Substitutions in an antibody Fv against a clostridial protein

The target was a dinitrogenase iron-molybdenum cofactor biosynthesis domain-containing protein from Clostridia.

Target sequence: MKIAVATDGKTLTSRVAGEFTQCTHLLIVDMETMAFEAFEHDRVRDEEGLALAQLVVRHDCEALITGRIEGEPFELLAAEQITRYYGAGYTAAEALDLMEKLQLEIICDYEGSPDHLHGLSCEGACEGVEH

Starting Fv, numbered sequentially along each chain: VH: QVQLVQSGAEVKKPGSSVKVSCKASGYISRLSLLHWVRQAPGQGLEWIGYILPLNGETEYNQKFKDKATITADESTNTAYMELSSLRSEDTAVYYCARGTGPLEYWGQGTLVTVSS VL: DIQMTQSPSTLSASVGDRVTITCSASSSVDLFHWYQQKPGKAPKLLIYTVSNLASGVPARFSGSGSGTEFTLTISSLQPDDFATYYCHQSYSYPYTFGQGTKVEVK

Predicted starting complex, target first:
Amino acid sequence: MKIAVATDGKTLTSRVAGEFTQCTHLLIVDMETMAFEAFEHDRVRDEEGLALAQLVVRHDCEALITGRIEGEPFELLAAEQITRYYGAGYTAAEALDLMEKLQLEIICDYEGSPDHLHGLSCEGACEGVEH
Amino acid sequence: QVQLVQSGAEVKKPGSSVKVSCKASGYISRLSLLHWVRQAPGQGLEWIGYILPLNGETEYNQKFKDKATITADESTNTAYMELSSLRSEDTAVYYCARGTGPLEYWGQGTLVTVSS
Amino acid sequence: DIQMTQSPSTLSASVGDRVTITCSASSSVDLFHWYQQKPGKAPKLLIYTVSNLASGVPARFSGSGSGTEFTLTISSLQPDDFATYYCHQSYSYPYTFGQGTKVEVK
């Protein structure tokens, strides 16, 4: 099981980024071994965060932990049934711990999103139901 | 069931160093951080820093970055904090604590007394 | 650094009283907690993430607030509640505690 974490640093004690598009790194964590890779985020060339979201999809991540996420990155991850968890205020390690305990809040929507995608994004993530 | 047991009280002379240990027992998440917090006599609580025992990553309160060194031995479920260049104002009870955000589990505290 | 300021510093109360302790943060915090400490003992977590009671904490304790202003309330003070109370933020480095509020017998 691979989990992506948008962070302001390259380590597990780095803080979860408050906004997805503004993260400096993406961590991809193998939850079985706790091995991880850190990818630098080119915020200048990836202003909307779409390339970063595509990276999450390419690694077959089951979920992303981030702060606020909107627009095309949100829509892509929701369509790919990759759960978004809200982890701002925590380190990556703390957020991963809370996610495993089912104590991290799921990001089901964002301001101004098309309503027709709400059910899809939550359905792929909620309560571990696979449909 | 989770217990944090710390090493015993220490009396030290100024200029020396001390190493306090904190041994965990019971189930603790591999992602749980271990924190160190101090309390000078009659004073409040002050966060020193933490370690992620899984891989040894640390974060320090800038006030203590040249005073404290936090380490862990995952194989024995034991964390350590070494205080260097001790001064009388370093006299305090030092606690280890574990949690995710809040500090849910606390050790009993270790009194470190620095006197000439 | 986020400064955490508790009010009052000391509070005298009788068993049965409603006790209210406030904590002000110098900037907004989302991760805010309360601890109880008795003399010679380690602190004990009471309330985490503003309003959630920790395991084994009696229902007479409650927490509320948001942003920069937070409140701990004891609805009917019991003999076991005479102690010092600390607020804590784990949102921004360095993590900081309030200076403490001592609740003592009137």

All structures and binding effects here were computed rather than measured, and may be mistaken.

1. VL L31A on the binder: predicted binding fell sharply against the starting design. This CDR-L1 leucine had rested on target loop residues G89 and Y90, and alanine reached only G89. New contacts appeared elsewhere, with target D97, R15 and T13, but apparently did not make up for the lost nonpolar packing against Y90. The starting sequence remained the working design.

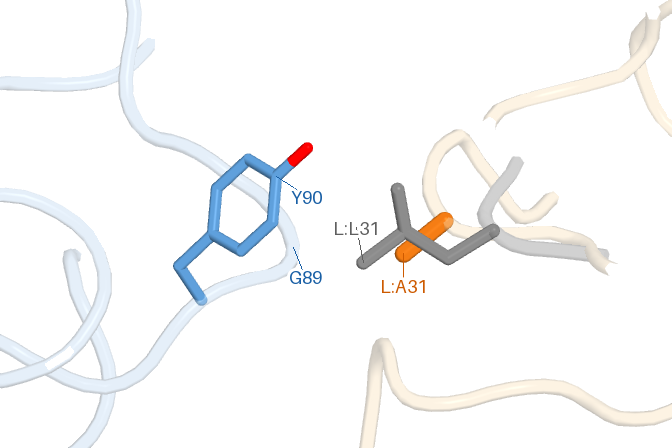
VL L31A beside target G89 and Y90, with the old side chain in gray, the new one in orange and target residues in blue. These views use one predicted model apiece and draw its polar contacts as dashes; the discussion ignores those that don't recur across predictions.

2. The VH S29N variant's predicted affinity for the target decreased. In CDR-H1, the serine had hydrogen-bonded to D97 on a target helix, and asparagine did the same. The contacts therefore did not explain the drop, and the serine stayed.

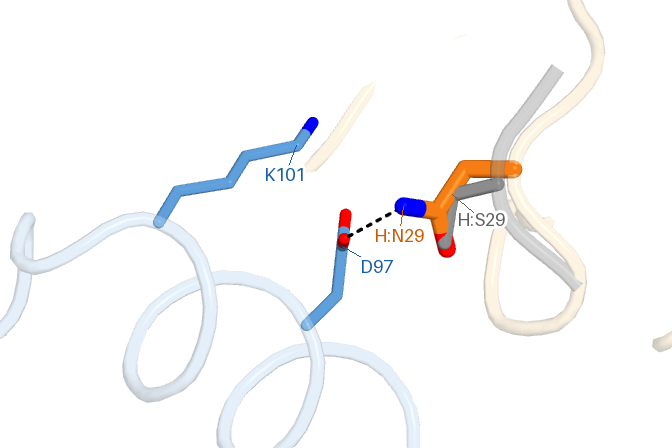
VH S29N with target D97 and K101.

3. Judging by the prediction, VH I28T with VL D30N and Y91F left the binder holding the target about as tightly. Neither residue at VH 28 engaged the target steadily, and VL N30 only grazed target Y86. In CDR-L3, VL F91 kept the tyrosine's backbone hydrogen bond to target R15 and its packing against target G89, suggesting that the hydroxyl was dispensable. The variant was not adopted.

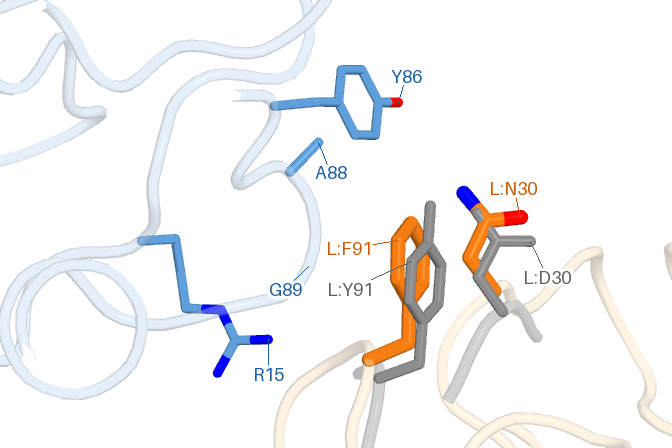
VL Y91F and D30N with target R15, Y86, A88 and G89.

4. Once VH L54R was in the sequence, modelled affinity was much lower. This CDR-H2 leucine had lain against M34 on a target strand, and arginine lay there too. Since the contact survived, the cost may have come from placing a charged group beside a nonpolar methionine. Leucine was retained.

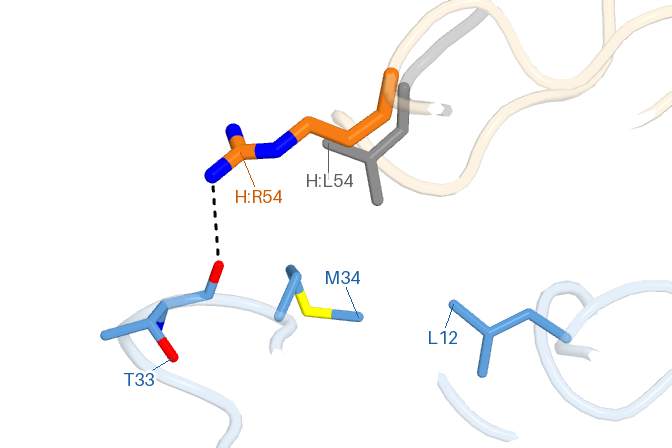
VH L54R among target L12, T33 and M34.

5. VH R30L and N55V with VL S92Q: computed binding went down relative to the working design. VH R30 had formed a salt bridge with target E100, hydrogen-bonded to the target M31 backbone and leaned on target M34, and leucine did none of this. VH V55 lost a faint contact with target L12, while VL 92 still just brushed target R15. VH E57 also lost its packing against target T11 and its hydrogen bonds to the target L12 and T13 backbone. The damage could not be assigned to one substitution, and all were dropped.

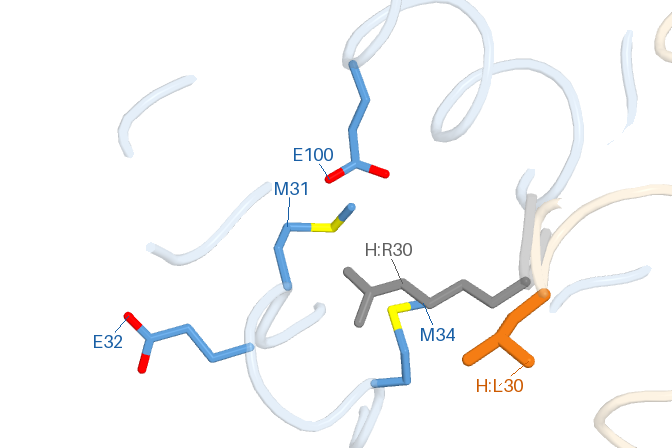
VH R30L with target M31, E32, M34 and E100.

6. The predicted affinity of the variant carrying VH S29R, R30E and G101S was roughly maintained. VH R29 packed against target D97 and K101, forming a salt bridge with the aspartate but bringing its positive charge near the lysine. VH E30 gave up the old arginine's interactions, apart from a trace of contact with target M34. In CDR-H3, VH S101 kept the backbone hydrogen bond to target E94 and added packing against target Y90. Gains and losses may have cancelled, and the working design was unchanged.

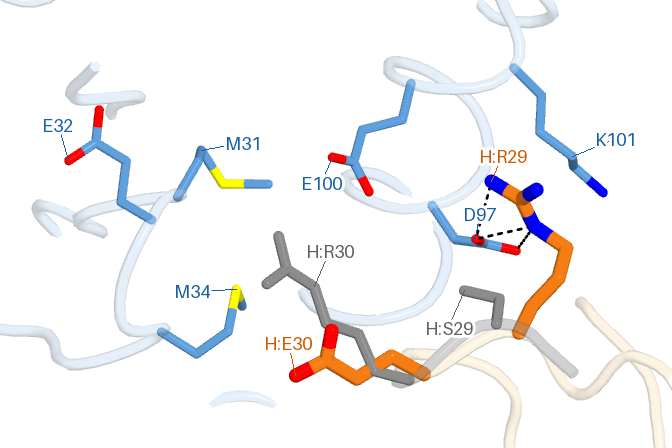
VH S29R and R30E with target M31, E32, M34, D97, E100 and K101.

7. VL F32L, Y91F and Y93G were predicted to leave the binder holding the target more tightly. VL 32 had no lasting target contact before or after, and VL F91 preserved the tyrosine's interactions. Glycine at VL 93 gave up most of the contact with target R15, while the backbone of VL S90 gained a hydrogen bond to that arginine. Removing the ring may have let CDR-L3 settle around R15, although no substitution could be credited alone. This variant became the working design.

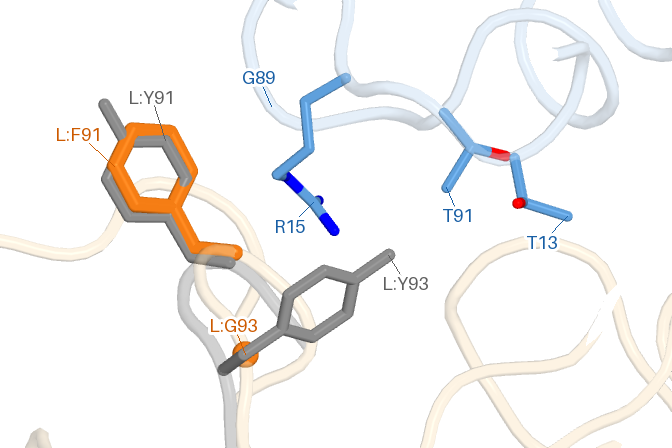
VL Y91F and Y93G with target T13, R15, G89 and T91.

8. Once VL Y95Q was added, computed affinity was higher. The CDR-L3 tyrosine had hydrogen-bonded to target R15, whereas glutamine scarcely reached it. The contacts did not account for the gain, but the result suggested that this hydrogen bond was not needed here. The substitution was carried forward.

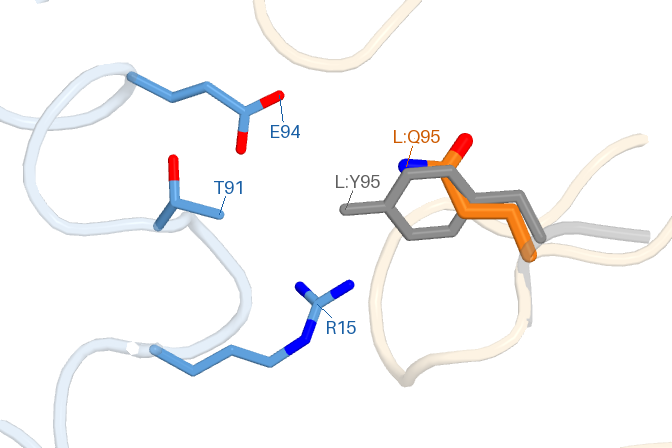
VL Y95Q with target R15, T91 and E94.

9. VL L31F, S90D and S92R on the binder: predicted binding went down. VL F31 kept the packing against target G89 and Y90 and extended it to A88. VL D90 still bonded to target R15 through its backbone, with no salt bridge, and VL R92 only skimmed R15, as serine had. VL G93 gained a backbone hydrogen bond to R15 as well. The added contacts left the decline unexplained, and the set was discarded.

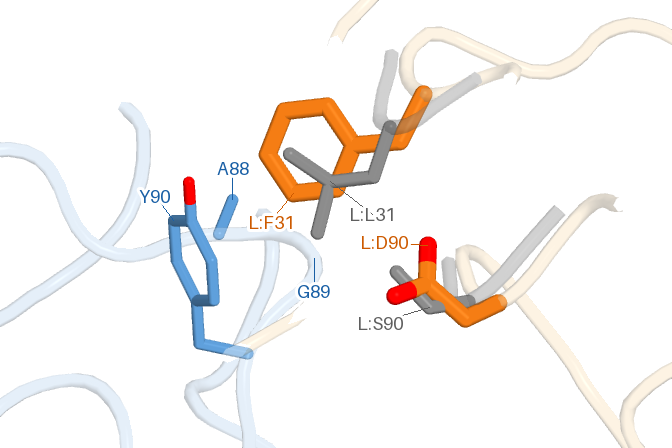
VL L31F and S90D with target A88, G89 and Y90.

10. The VL D30E variant's modelled affinity for the target increased. Aspartate at this CDR-L1 position had hardly met Y86 on a target strand, but glutamate both hydrogen-bonded to it and packed against it. VL F91 also gained packing against target A88. The charge was the same, so the extra methylene probably supplied the reach needed to engage the tyrosine. VL E30 joined the working design.

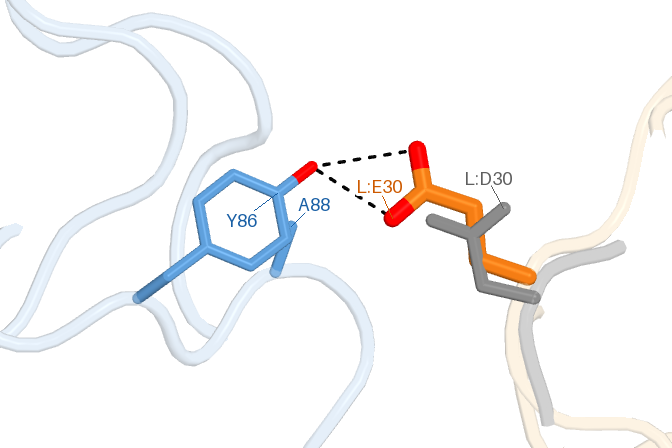
VL D30E with target Y86 and A88.

11. By the prediction, VH T100L left the Fv binding about as tightly as before. The CDR-H3 threonine had sat against the target's helical residues E94, D97 and L98. Leucine kept these contacts and reached target K101, and the VL G93 backbone bonded to target R15. A larger nonpolar side chain perhaps had little to gain on this mostly charged surface, and threonine was kept.

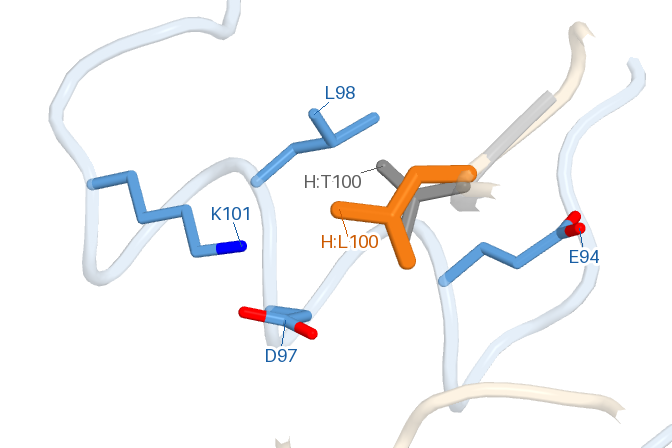
VH T100L with target E94, D97, L98 and K101.

12. Once VH E57L and VL F91E and S92G were in the sequence, predicted affinity was far lower. In CDR-H2, VH E57 had hydrogen-bonded to target T11 and T13 and to the backbone of target L12 and T13. A leucine side chain cannot make such bonds, and this one simply lay against target L12 and F36. VL E91 formed a salt bridge with target R15 but lost the backbone bond to it and the packing against target A88 and G89. VL G92 had no stable contact.
The whole binder shifted: VH E59 met target T11, while VH R30, L31 and L33 lost their packing against target M34, A93 and E94, respectively. Losing the VH E57 network was a plausible cause, though it was not isolated. The variant was set aside.

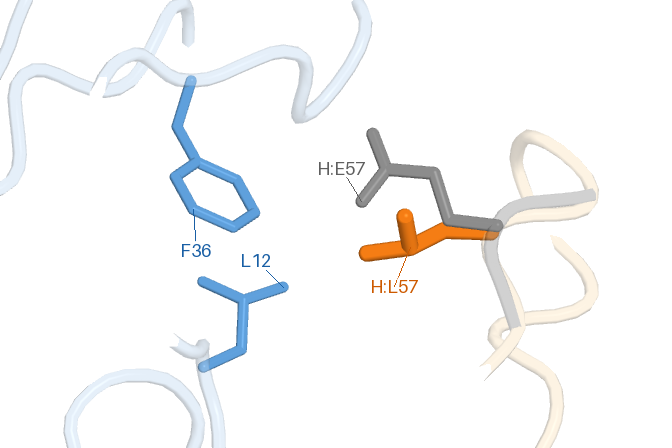
VH E57L with target L12 and F36, the old binder superimposed on the new pose.

13. VH S29F on the binder: computed binding dropped steeply. Serine had hydrogen-bonded to target D97, but the variant could not be placed reliably on the target, so its contacts were unknown. Size alone seemed an incomplete explanation, since arginine had been tolerated here alongside other substitutions. A rigid ring with no polar group to offer D97 may have been the difficulty. Serine stayed.

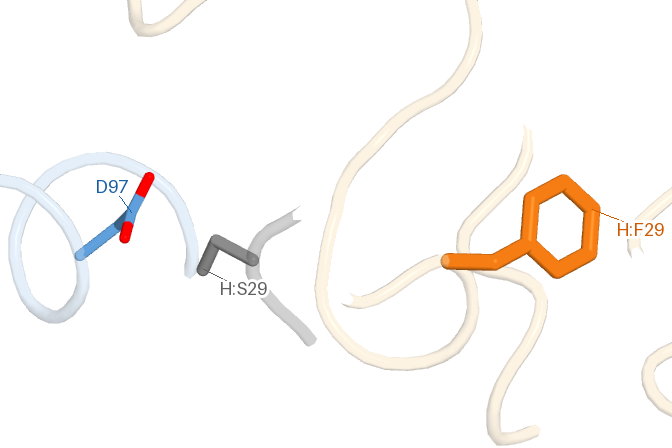
VH S29F near target D97, with the variant superimposed on the earlier design's pose.

14. The VH G99F variant's expected affinity was essentially maintained. Like glycine, phenylalanine at this CDR-H3 position made only glancing contact with target E94. VH G101 lost its backbone hydrogen bond to E94, while VH P102 gained packing against target Q103 and VL G93 a backbone bond to target R15. These changes may have balanced out, and the substitution was not kept.

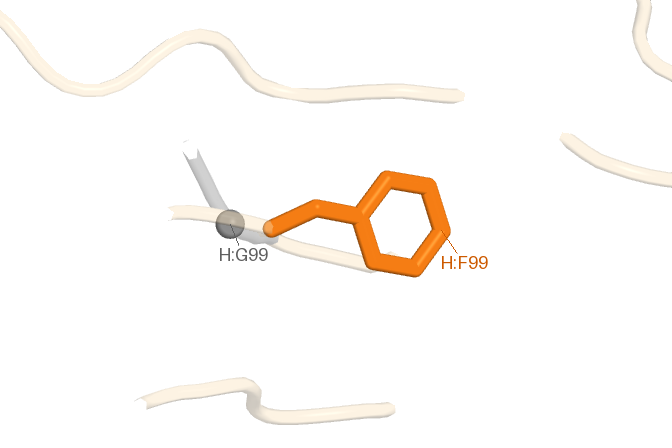
VH G99F, with no target residue near enough to be drawn.

15. VH L54V was predicted to leave the binder holding the target less tightly. Valine is nonpolar like leucine but shorter, and it lost the contact with target M34. Taken with the arginine variant, this suggested that the position needed both nonpolar character and enough length to reach the methionine. The working design kept its leucine.

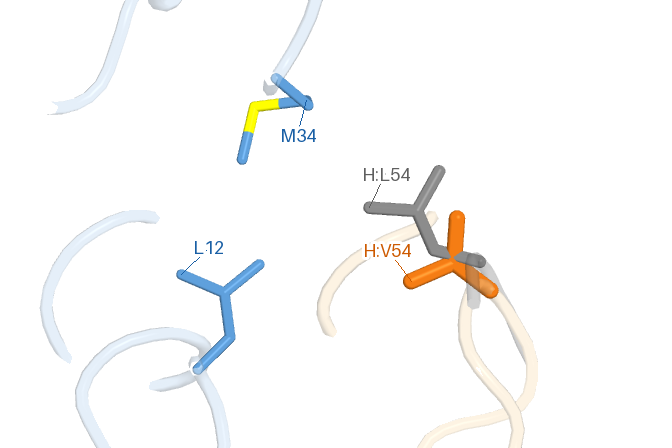
VH L54V with target L12 and M34.

16. Once VL L31W was in place, modelled affinity was lower. Tryptophan covered target G89 and Y90 as leucine had, and VL G93 gained a backbone hydrogen bond to target R15, so no lost contact explained the result. With alanine much poorer and phenylalanine part of a poorer combination, leucine's intermediate size seemed to suit this loop best. It was retained.

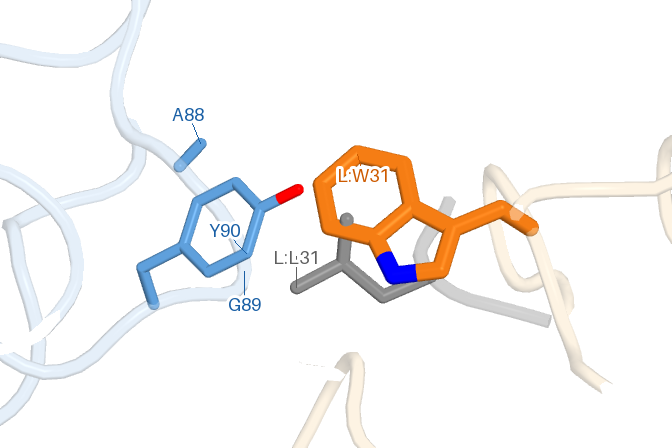
VL L31W with target A88, G89 and Y90.

17. VH R30K and L52Y with VL F91S: predicted binding fell far below that of the working design. VH R30 had engaged target M31, M34 and E100, VH L52 had nestled against target L12, T13 and A93, and VL F91 had contacted target R15, A88 and G89. No dependable arrangement of the complex emerged, so neither the new contacts nor the responsible substitution could be identified. None was carried forward.

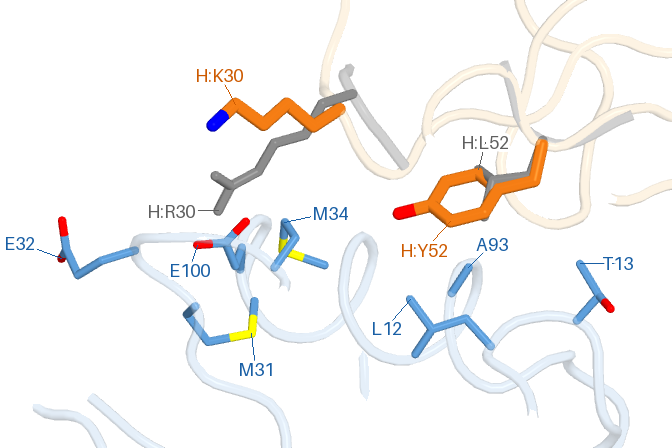
VH L52Y and R30K with target L12, T13, M31, E32, M34, A93 and E100.

The best design overall was variant 10, which carried VL D30E, F32L, Y91F, Y93G and Y95Q with an unchanged VH. Its predicted binding was far better than that of the starting design, and its interface was modelled with confidence.

Final sequence: VH: QVQLVQSGAEVKKPGSSVKVSCKASGYISRLSLLHWVRQAPGQGLEWIGYILPLNGETEYNQKFKDKATITADESTNTAYMELSSLRSEDTAVYYCARGTGPLEYWGQGTLVTVSS VL: DIQMTQSPSTLSASVGDRVTITCSASSSVELLHWYQQKPGKAPKLLIYTVSNLASGVPARFSGSGSGTEFTLTISSLQPDDFATYYCHQSFSGPQTFGQGTKVEVK

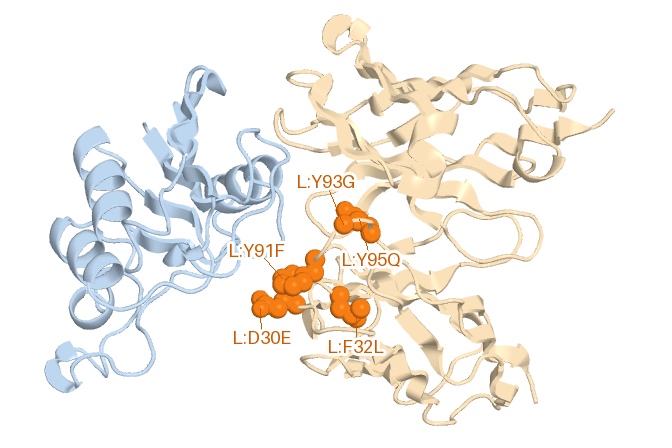
The whole final complex, with the target in pale blue, the binder in pale orange and the side chains that differ from the start as orange spheres.

On VH, the predictions favored keeping the original mix of polar and nonpolar contacts. Serine at VH 29 suited target D97, and leucine at VH 54 suited target M34. Leucines at VH 31, 33 and 52 supplied further packing, though none was tested alone. Glutamate at VH 57 bonded to the target loop from T11 to T13, and arginine at VH 30 paired with target E100. The evidence for these two came only from combined substitutions, and one such variant lost the arginine at no clear cost. VH 99 and 100 accepted larger residues without benefit.

On VL, the predictions favored a glutamate at position 30 long enough to reach target Y86, a leucine at 31 against target G89 and Y90, and an aromatic ring at 91 against target A88 and G89. Target R15 appeared best held by the backbone of VL 90 and 91, with glutamine at VL 95 and, as part of a combined change, glycine at VL 93.

The predictions argued against asparagine or phenylalanine at VH 29, arginine or a shorter side chain at VH 54, and a much smaller or larger residue at VL 31. They also argued against the combinations that replaced VH E57 or L52 while removing the ring at VL 91. Extra contacts alone were an unreliable guide to tighter predicted binding.